Side-chain changes in a minibinder against PTS sugar transporter subunit IIA

The target is PTS sugar transporter subunit IIA from a Burkholderiaceae bacterium.

Target sequence: MDQSLLGKQDVLLDLDCQDRQGMFEAVGRYCQEQRGIAADTVVKSLAARETLGSTGLGQGVAVPHARVSGLTEPVTLFVRPKTPIAFGAPDGNPVQSFFFLLAPLDANERHLQILADVAEQLSGSQFRTQLGVSTSKEEICHLFPTRGAGAGAGVRA

Starting binder sequence: MKKLREKLSEEERRELEKEDREAFERAIKALIIFGDSENPEYARRIVQKLYKRFEKRFKEVLQ

A model of the two together, with the target as the first chain:
């Protein structure tokens, strides 16, 4: 079973966007193209979540996330814009490294655990530095935690 | 290349620890907001586990 949170297609480097709205629109278009979810629904859900409190962690990283109508499985993305953008982070710094989590409306403890694992990694300065200088999609995929493998036997379908 | 952090001054190391504490506390807030929309008990359980991992590193700021 796929143990990685990110495949290469889930890493968007050098995204040409100028602000938060443009970032969310680009993510929405990506989700529509790759996962069939209406881009506007993604954008509205992300924006609504930000009004509850910034998802910026400081020092150039953020974990934007939302529950999105129409999803049956979570969507995880890493995004790095060409230049850091103003994202309302509490330390006032612009953000360059974004880990997006889009979850089904009935998100459960597994989805919360994904956010927890990623946000914990992003709270470490060494990880933030490694992430900020990486230029390889494959390297970035390997930096993030993996979900437990279905090491199992018998998981079919 | 990978060793630049080993040359940090004591002051630089303290600054990085402060940044990590702040990022960790913000991560906790984000988890609580995300979890409260469905099941606050799951969020609380996960937060408790995270604090255990960082217990040695932030005795002074955990709230």
């Amino acid at each position: 079973m796929d143990q990685s949170l990110l495949g290469k297609q889930d890493v968007l480097l050098d995204l040409d966007c100028q602000d938060r709205q443009g970032m969310f629109e680009a993510v929405g278009r990506y989700c529509q193209e790759q996962r069939g979810i209406a881009a506007d629904t993604v954008v509205k859900s992300l924006a609504a979540r930000e009004t509850l409190g910034s998802t910026g962690l400081g020092q150039g990283v953020a974990v934007p996330h939302a529950r999105v109508s129409g999803l049956t499985e979570p969507v995880t993305l890493f995004v790095r814009p060409k230049t850091p953008i103003a994202f309302g982070a509490p330390d006032g710094n612009p953000v360059q490294s974004f880990f997006f989590l889009l979850a089904p409306l009935d998100a459960n403890e597994r989805h919360l655990q994904i956010l927890a694992d990623v946000a914990e990694q992003l709270s470490g300065s060494q990880f933030r530095t490694q992430l900020g200088v990486s230029t390889s999609k494959e390297e970035i995929c390997h930096l993030f935690p993996t979900r437990g493998a279905g090491a199992g036997a018998g998981v079919r379908a | 290349m990978k060793k630049l952090r080993e040359k940090l001054s004591e002051e630089e190391r303290r600054e990085l620890e402060k940044e990590d504490r702040e990022a960790f506390e913000r991560a906790i807030k984000a988890l609580i907001i995300f979890g409260d929309s469905e099941n606050p008990e799951y969020a609380r359980r996960i937060v408790q586990k995270l604090y255990k991992r960082f217990e040695k590193r932030f005795k002074e700021v955990l709230q």

All structures and outcomes here are computed rather than measured, so real binding may differ.

Step 1 applies p.Arg5Tyr, p.Arg26Asn and p.Tyr42Leu to the starting binder, which renders it far less potent in the prediction. Beforehand, binder Arg26 hydrogen-bonds to the backbone of target Leu57 and rests against Leu57 and Pro90, binder Tyr42 leans on target Glu109, and binder Arg5 grazes target Gln126. The variant cannot be placed reliably, so no single change takes the blame. The starting sequence remains the working design.

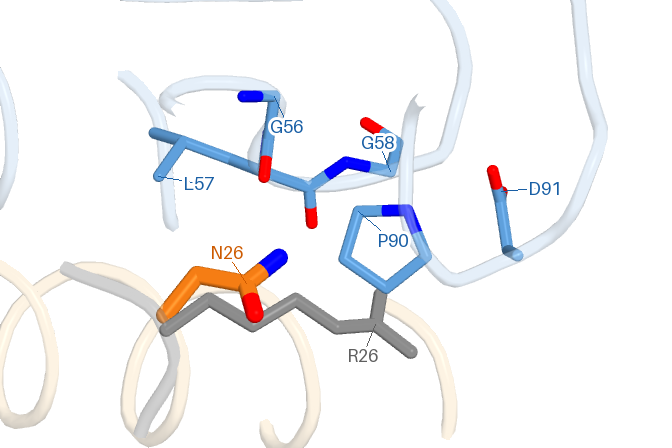
Binder p.Arg26Asn is overlaid on the earlier pose, with the old side chain gray, the new one orange, and target residues, including Leu57 and Pro90, blue. Only one of the repeated predictions is pictured each time, with dashes for its possible hydrogen bonds; some don't hold up in repeat predictions, and the text doesn't count them.

With p.Leu16Thr, p.Leu31Phe and p.Tyr42Asn in step 2, predicted binding comes out weaker than for the working design. Binder Leu31, in the first helix, fits against a hydrophobic patch of target Leu112, Leu115 and Ala116. Binder Leu16 only brushes target Ser125, and binder Tyr42 meets target Glu109. A phenyl ring may crowd the patch, but the new pose is uncertain and the changes are confounded. None is kept.

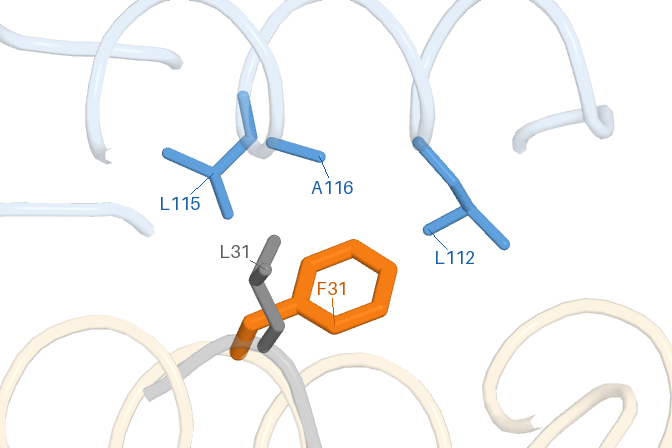
Binder p.Leu31Phe is shown beside target Leu112, Leu115 and Ala116.

Under p.Met1Ser and p.Arg26Asn in step 3, modelled affinity moves upward. Binder position 1 has no lasting target contact either way. Binder Asn26 preserves the hydrogen bond to the target Leu57 backbone and the packing against Leu57 and Pro90, while binder Ala23 newly reaches target Leu57. The shorter side chain may let the helix settle against this loop, though its effect is not isolated. Both changes enter the working design.

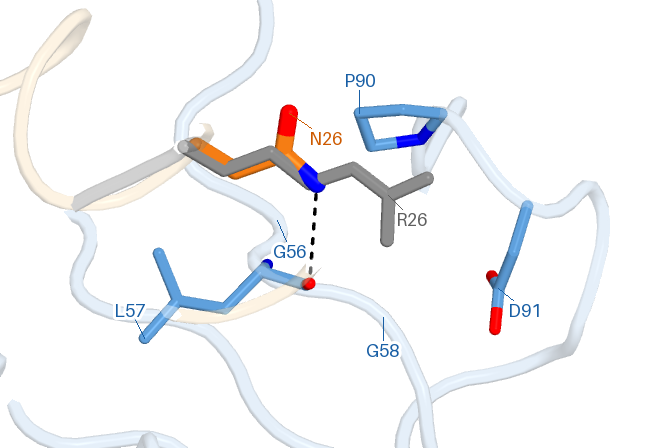
Binder p.Arg26Asn is shown with target Gly56, Leu57 and Pro90.

Step 4 brings p.Asn26His and p.Glu38Asp, and the computed effect is strongly unfavorable for binding. Binder Glu38, between the helices, forms a salt bridge with target Arg67, lies against target Asn108 and hydrogen-bonds to the target Glu109 backbone. Aspartate may fall short of these partners, and histidine may fit poorly beside target Leu57, but no dependable pose confirms either idea. Both are dropped.

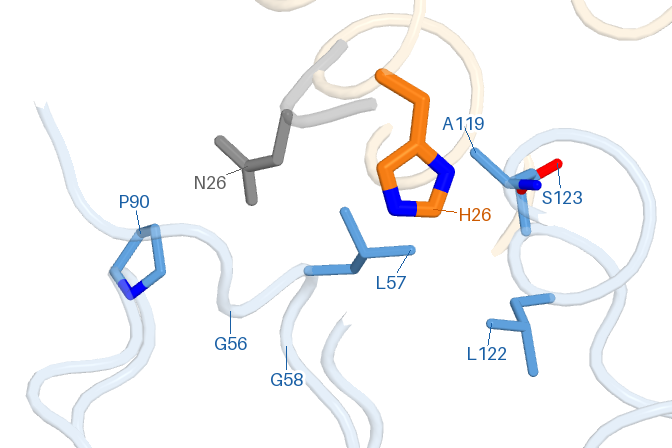
Binder p.Asn26His is overlaid on the earlier pose near target Leu57 and Pro90.

In step 5, p.Ala27Phe is predicted to make the binder far less sticky toward the target. Binder Ala27 sits directly against target Ala119, helix to helix. The variant has no trustworthy placement, and the likely reading is that a space suited to a methyl group cannot take an aromatic ring. Alanine stays.

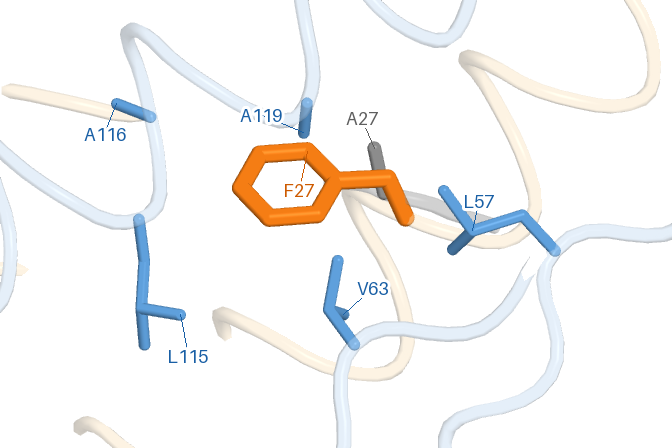
Binder p.Ala27Phe is shown among target Leu57, Leu115 and Ala119.

Step 6 combines p.Phe24Leu, p.Leu31Phe and p.Ile46Phe, rendering the modelled binder far less potent. In the working design, binder Phe24 skims target Ser123, binder Leu31 meets target Leu115 and Ala116, and binder Ile46 meets target Leu112 and Gln113. Two new rings against one target helix could overfill the interface, although the resulting geometry is unresolved. The set is discarded.

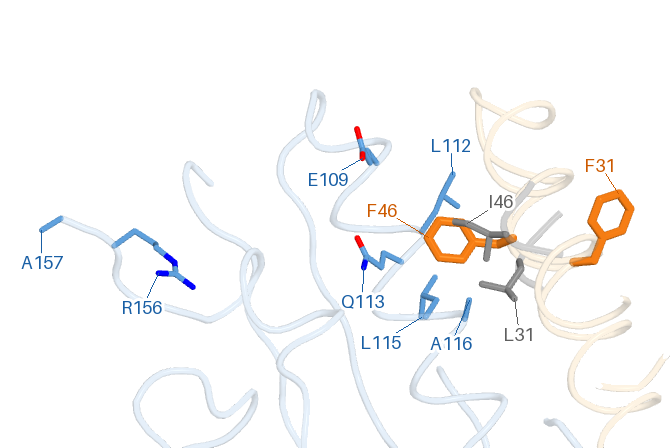
Binder p.Ile46Phe and p.Leu31Phe are shown with target Leu112, Gln113, Leu115 and Ala116.

With p.Glu19Val and p.Ala30Leu in step 7, computed binding comes out much weaker than for the working design. Binder Glu19 lies against target Gln59, and binder Ala30 is just within reach of target Arg49 and His65. Valine removes a polar neighbor from the glutamine while leucine adds bulk, but without a credible pose the contacts cannot say which matters. Neither is retained.

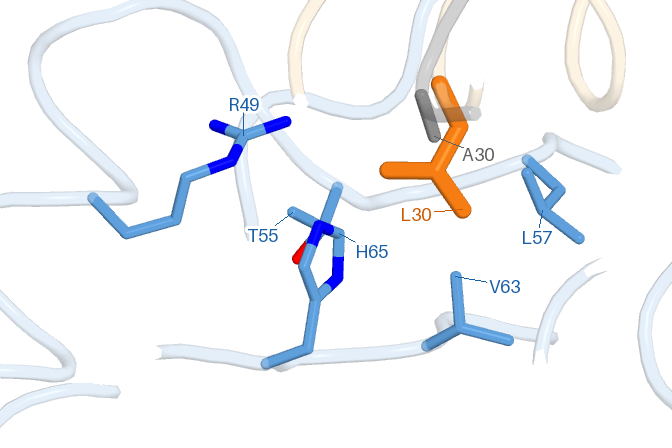
Binder p.Ala30Leu is shown near target Arg49, Val63 and His65.

Under p.Glu38Gln and p.Arg45Phe in step 8, expected affinity moves sharply downward. Glutamine lacks the charge behind the salt bridge from binder Glu38 to target Arg67, and replacing binder Arg45 removes a positive group in slight contact with target Glu109. Lost charge pairing is a plausible cause, though the variant's position is uncertain. Both charged residues stay.

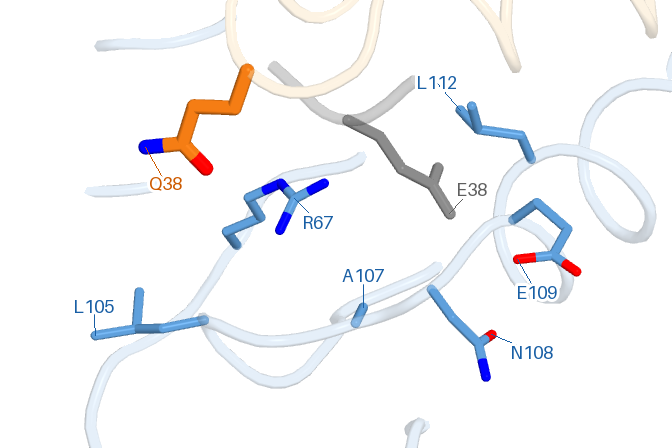
Binder p.Glu38Gln is shown with target Arg67, Asn108 and Glu109.

Step 9 pairs p.Ala30Gly with p.Phe34Gln, and the predicted effect is highly unfavorable for binding. Binder Phe34 nestles among target His65, Arg67, Leu101, Leu112 and Leu115, and its backbone hydrogen-bonds to that arginine. Glutamine probably fills this largely nonpolar pocket poorly, while glycine may loosen the helix where binder Ala30 makes only marginal contact. No reliable complex emerges, and the pair is set aside.

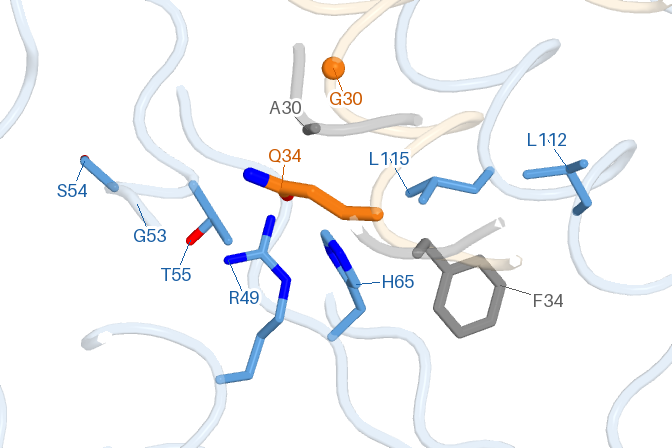
Binder p.Phe34Gln and p.Ala30Gly are overlaid on the earlier pose near target Arg49, His65, Leu112 and Leu115.

In step 10, p.Tyr42Pro makes the binder stickier toward the target in the prediction. Binder Pro42 rests against target Glu109 just as the tyrosine does, so the contacts do not explain the gain. The position lies near the start of the second helix, where proline's restricted backbone may help set the local shape. The change joins the working design.

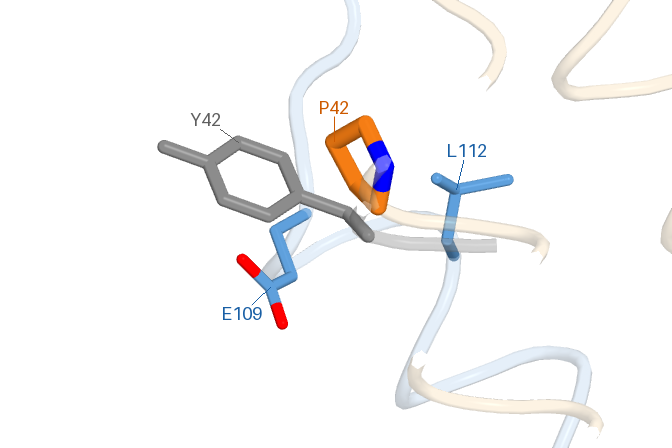
Binder p.Tyr42Pro is shown beside target Glu109 and Leu112.

Step 11, p.Ile33Leu, renders the binder neither more nor less potent, as modelled. Either side chain lies against target Arg49 and Leu52, suggesting that branching matters little here. Elsewhere, binder Asp20 loses its packing against target Ser123 at no evident cost. The working design keeps isoleucine.

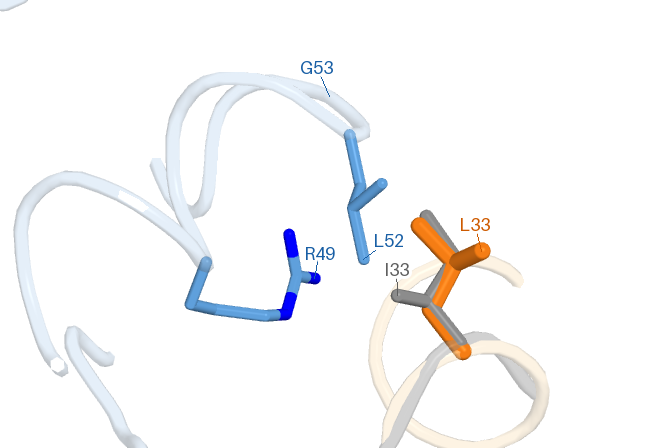
Binder p.Ile33Leu is shown with target Arg49, Leu52 and Gly53.

With p.Ile33Glu in step 12, predicted binding comes out about equal to that of the working design. Binder Glu33 still touches target Arg49, without forming a salt bridge, and gives up target Leu52. Binder Leu31 meanwhile gains contact with target Leu112, which may offset the loss. The change is not carried forward.

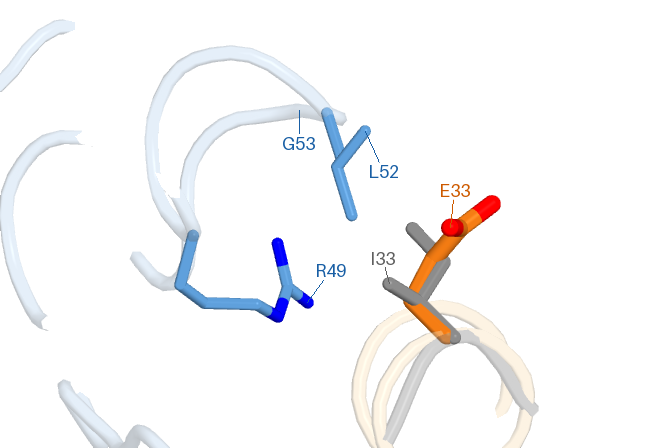
Binder p.Ile33Glu is shown beside target Arg49 and Leu52.

Under p.Ala30Leu alone in step 13, computed affinity hardly moves. Where alanine only grazes target Arg49, Val63 and His65, binder Leu30 packs against target Thr55, Leu57, Val63 and His65, so added contact need not bring a benefit. This casts suspicion on p.Glu19Val in step 7, although the binder has since acquired Pro42. Alanine remains.

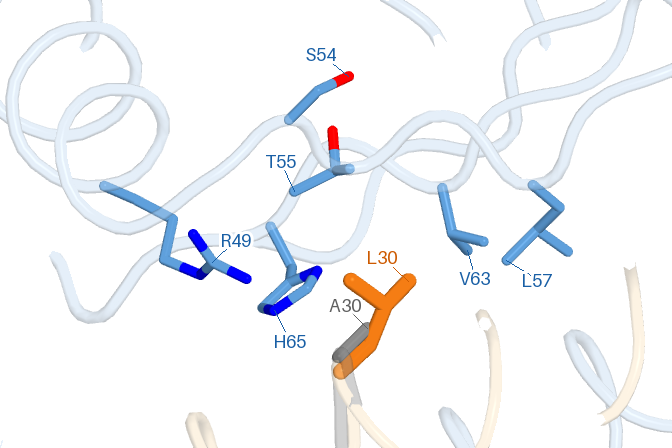
Binder p.Ala30Leu is shown among target Thr55, Leu57, Val63 and His65.

Step 14 introduces p.Gly35Thr, and the modelled effect is strongly unfavorable for binding. Binder Gly35, in the loop after the first helix, lightly touches target Arg67 and Leu112, whereas threonine holds no consistent target contact. Glycine may permit a turn that a beta-branched residue strains, disturbing the neighboring binder Phe34. Glycine is retained.

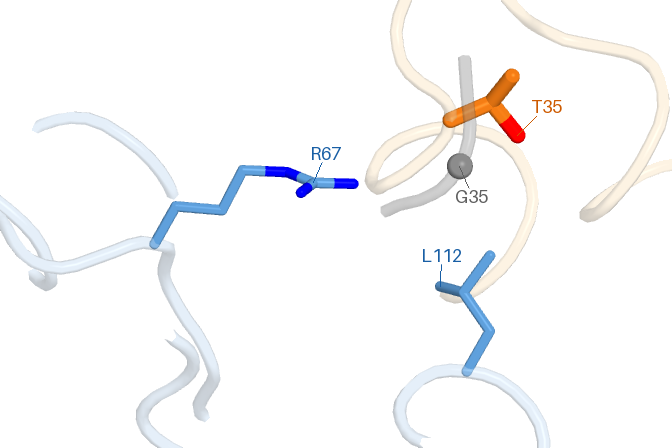
Binder p.Gly35Thr is shown near target Arg67 and Leu112.

In step 15, p.Ala23Leu and p.Leu50Ala are expected to leave the binder far less sticky. Binder Ala23 tucks against target Leu57 and Ser123, and binder Leu50, in the second helix, leans on target Glu120. One change may crowd a tight spot while the other removes packing, but the variant is too uncertainly placed to tell. Both are rejected.

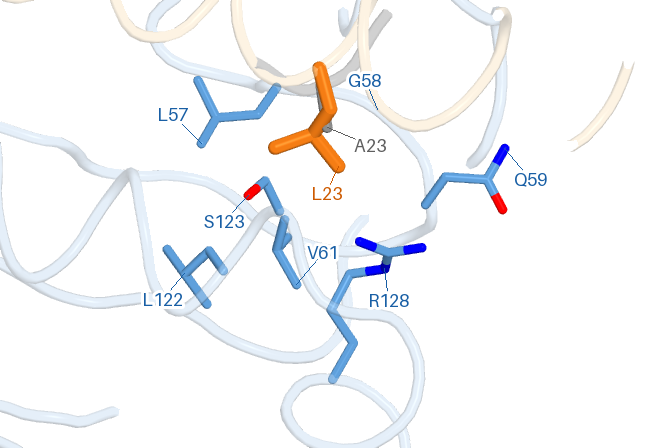
Binder p.Ala23Leu is shown with target Leu57, Gln59 and Ser123.

Step 16 makes p.Phe24Ile and p.Asn26Asp, rendering the binder far less potent in the prediction. Binder Phe24 now rests on target Ser123, and binder Asn26 bonds to the target Leu57 backbone. Unlike arginine and asparagine, a charged aspartate side chain cannot donate a hydrogen bond, which could account for the loss, as could the missing ring. No convincing pose settles it, and neither change is kept.

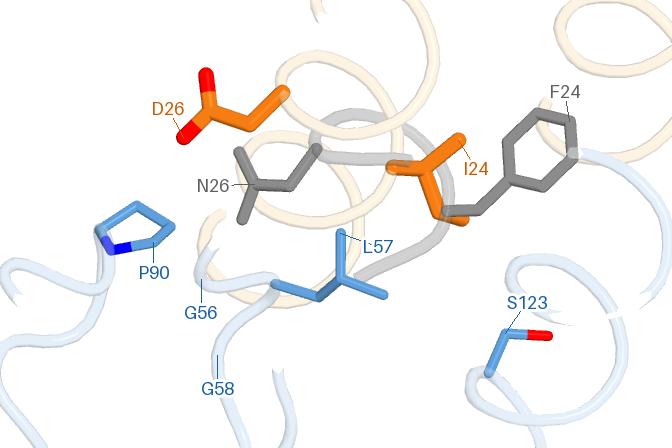
Binder p.Asn26Asp and p.Phe24Ile are shown with target Leu57, Pro90 and Ser123.

With p.Glu19Arg and p.Ala30Lys in step 17, modelled binding comes out much weaker than for the working design. Binder Glu19 adjoins target Gln59, and binder Ala30 faces target Arg49, Val63 and His65. Both replacements bring positive charge toward a face that already bears arginines, so repulsion is plausible, though the new contacts are unknown. The pair is dropped.

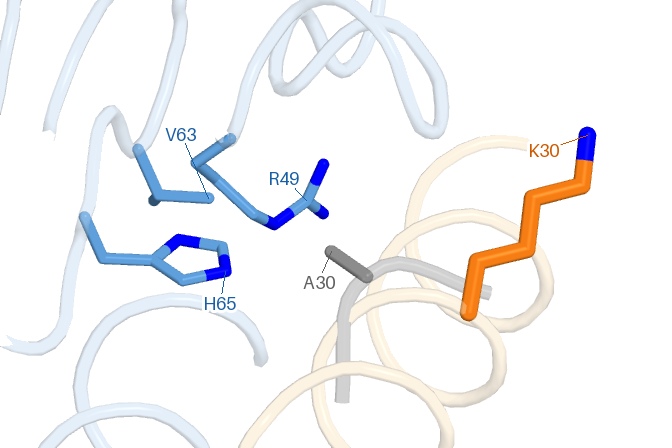
Binder p.Ala30Lys is overlaid on the earlier pose near target Arg49, Val63 and His65.

Under p.Asn26Ile in step 18, predicted affinity falls steeply. Isoleucine cannot reproduce the side-chain hydrogen bond from binder Asn26 to the target Leu57 backbone, and the variant finds no well-defined pose. The position seems to need a donor of suitable shape, which arginine and asparagine supply and the rigid histidine may not. Asparagine stays.

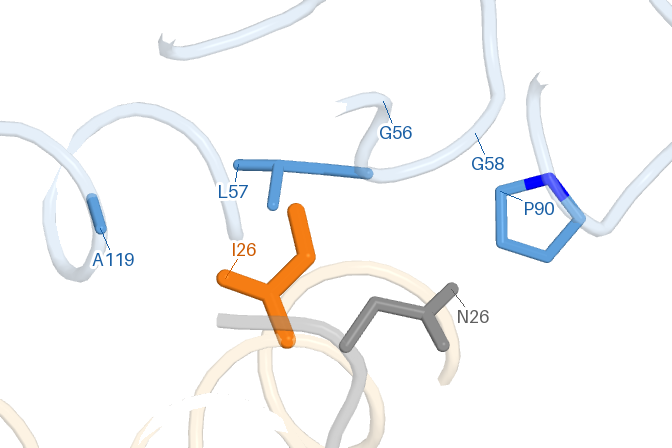
Binder p.Asn26Ile is overlaid on the earlier pose beside target Leu57 and Pro90.

Step 19 brings p.Glu19Asp, p.Leu31Val and p.Leu50Met, and the computed effect is favorable for binding. Binder Asp19 stays against target Gln59. Binder Val31 keeps target Ala116 and trades Leu115 for Leu112, while binder Met50 reaches target Ala116 as well as Glu120. Binder Asp20 gains a hydrogen bond to target Ser125 and loses its packing against Ser123. Compact valine and flexible methionine may seat the helices better, but no change is isolated. All three are kept.

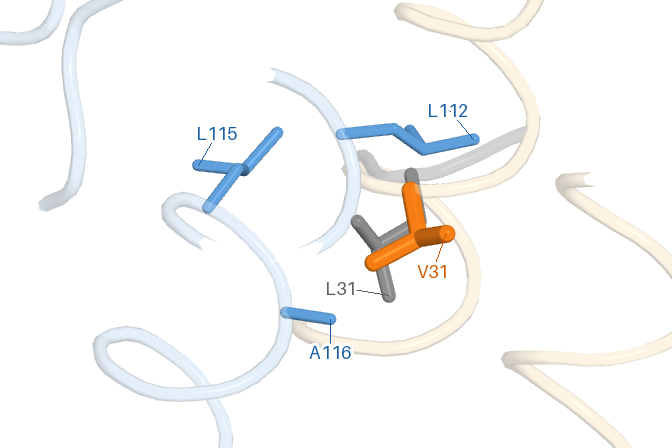
Binder p.Leu31Val is shown beside target Leu112, Leu115 and Ala116.

The best design overall carries p.Met1Ser, p.Glu19Asp, p.Arg26Asn, p.Leu31Val, p.Tyr42Pro and p.Leu50Met. It is predicted to bind far better than the start, with a confidently modelled interface.

Final binder sequence: SKKLREKLSEEERRELEKDDREAFENAIKAVIIFGDSENPEPARRIVQKMYKRFEKRFKEVLQ

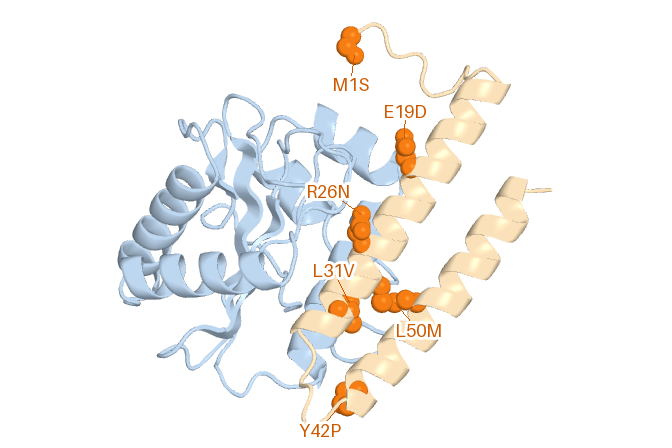
The whole final complex shows the target in pale blue, the binder in pale orange, and side chains that differ from the start as orange spheres.

The predictions favor a binder whose first helix sets an aromatic Phe34 among target His65, Leu101, Leu112 and Leu115, and offers a hydrogen bond donor, Asn26, to the target Leu57 backbone. They favor a small residue at binder position 27, probably also at 23, and a modest aliphatic one at 31. Binder position 33 accepts leucine or glutamate, and 30 accepts leucine, without predicted gain. Beyond that helix, they favor binder Gly35 and Pro42, with nonpolar Ile46 and Met50 lying along the target helix from Leu112 to Glu120. Binder Asp20, Arg45 and Arg53 form salt bridges with target Arg128, Glu109 and Glu120 respectively, although none is tested alone.

The clearest things to avoid in the binder, according to the predictions, are a bulky ring at 27, a nonpolar side chain such as isoleucine at 26, and threonine at 35. Combined changes also argue, less directly, against phenylalanine at 31 or 46, a polar replacement at 34, positive charge at 19 or 30, and removing the charges at 38 and 45.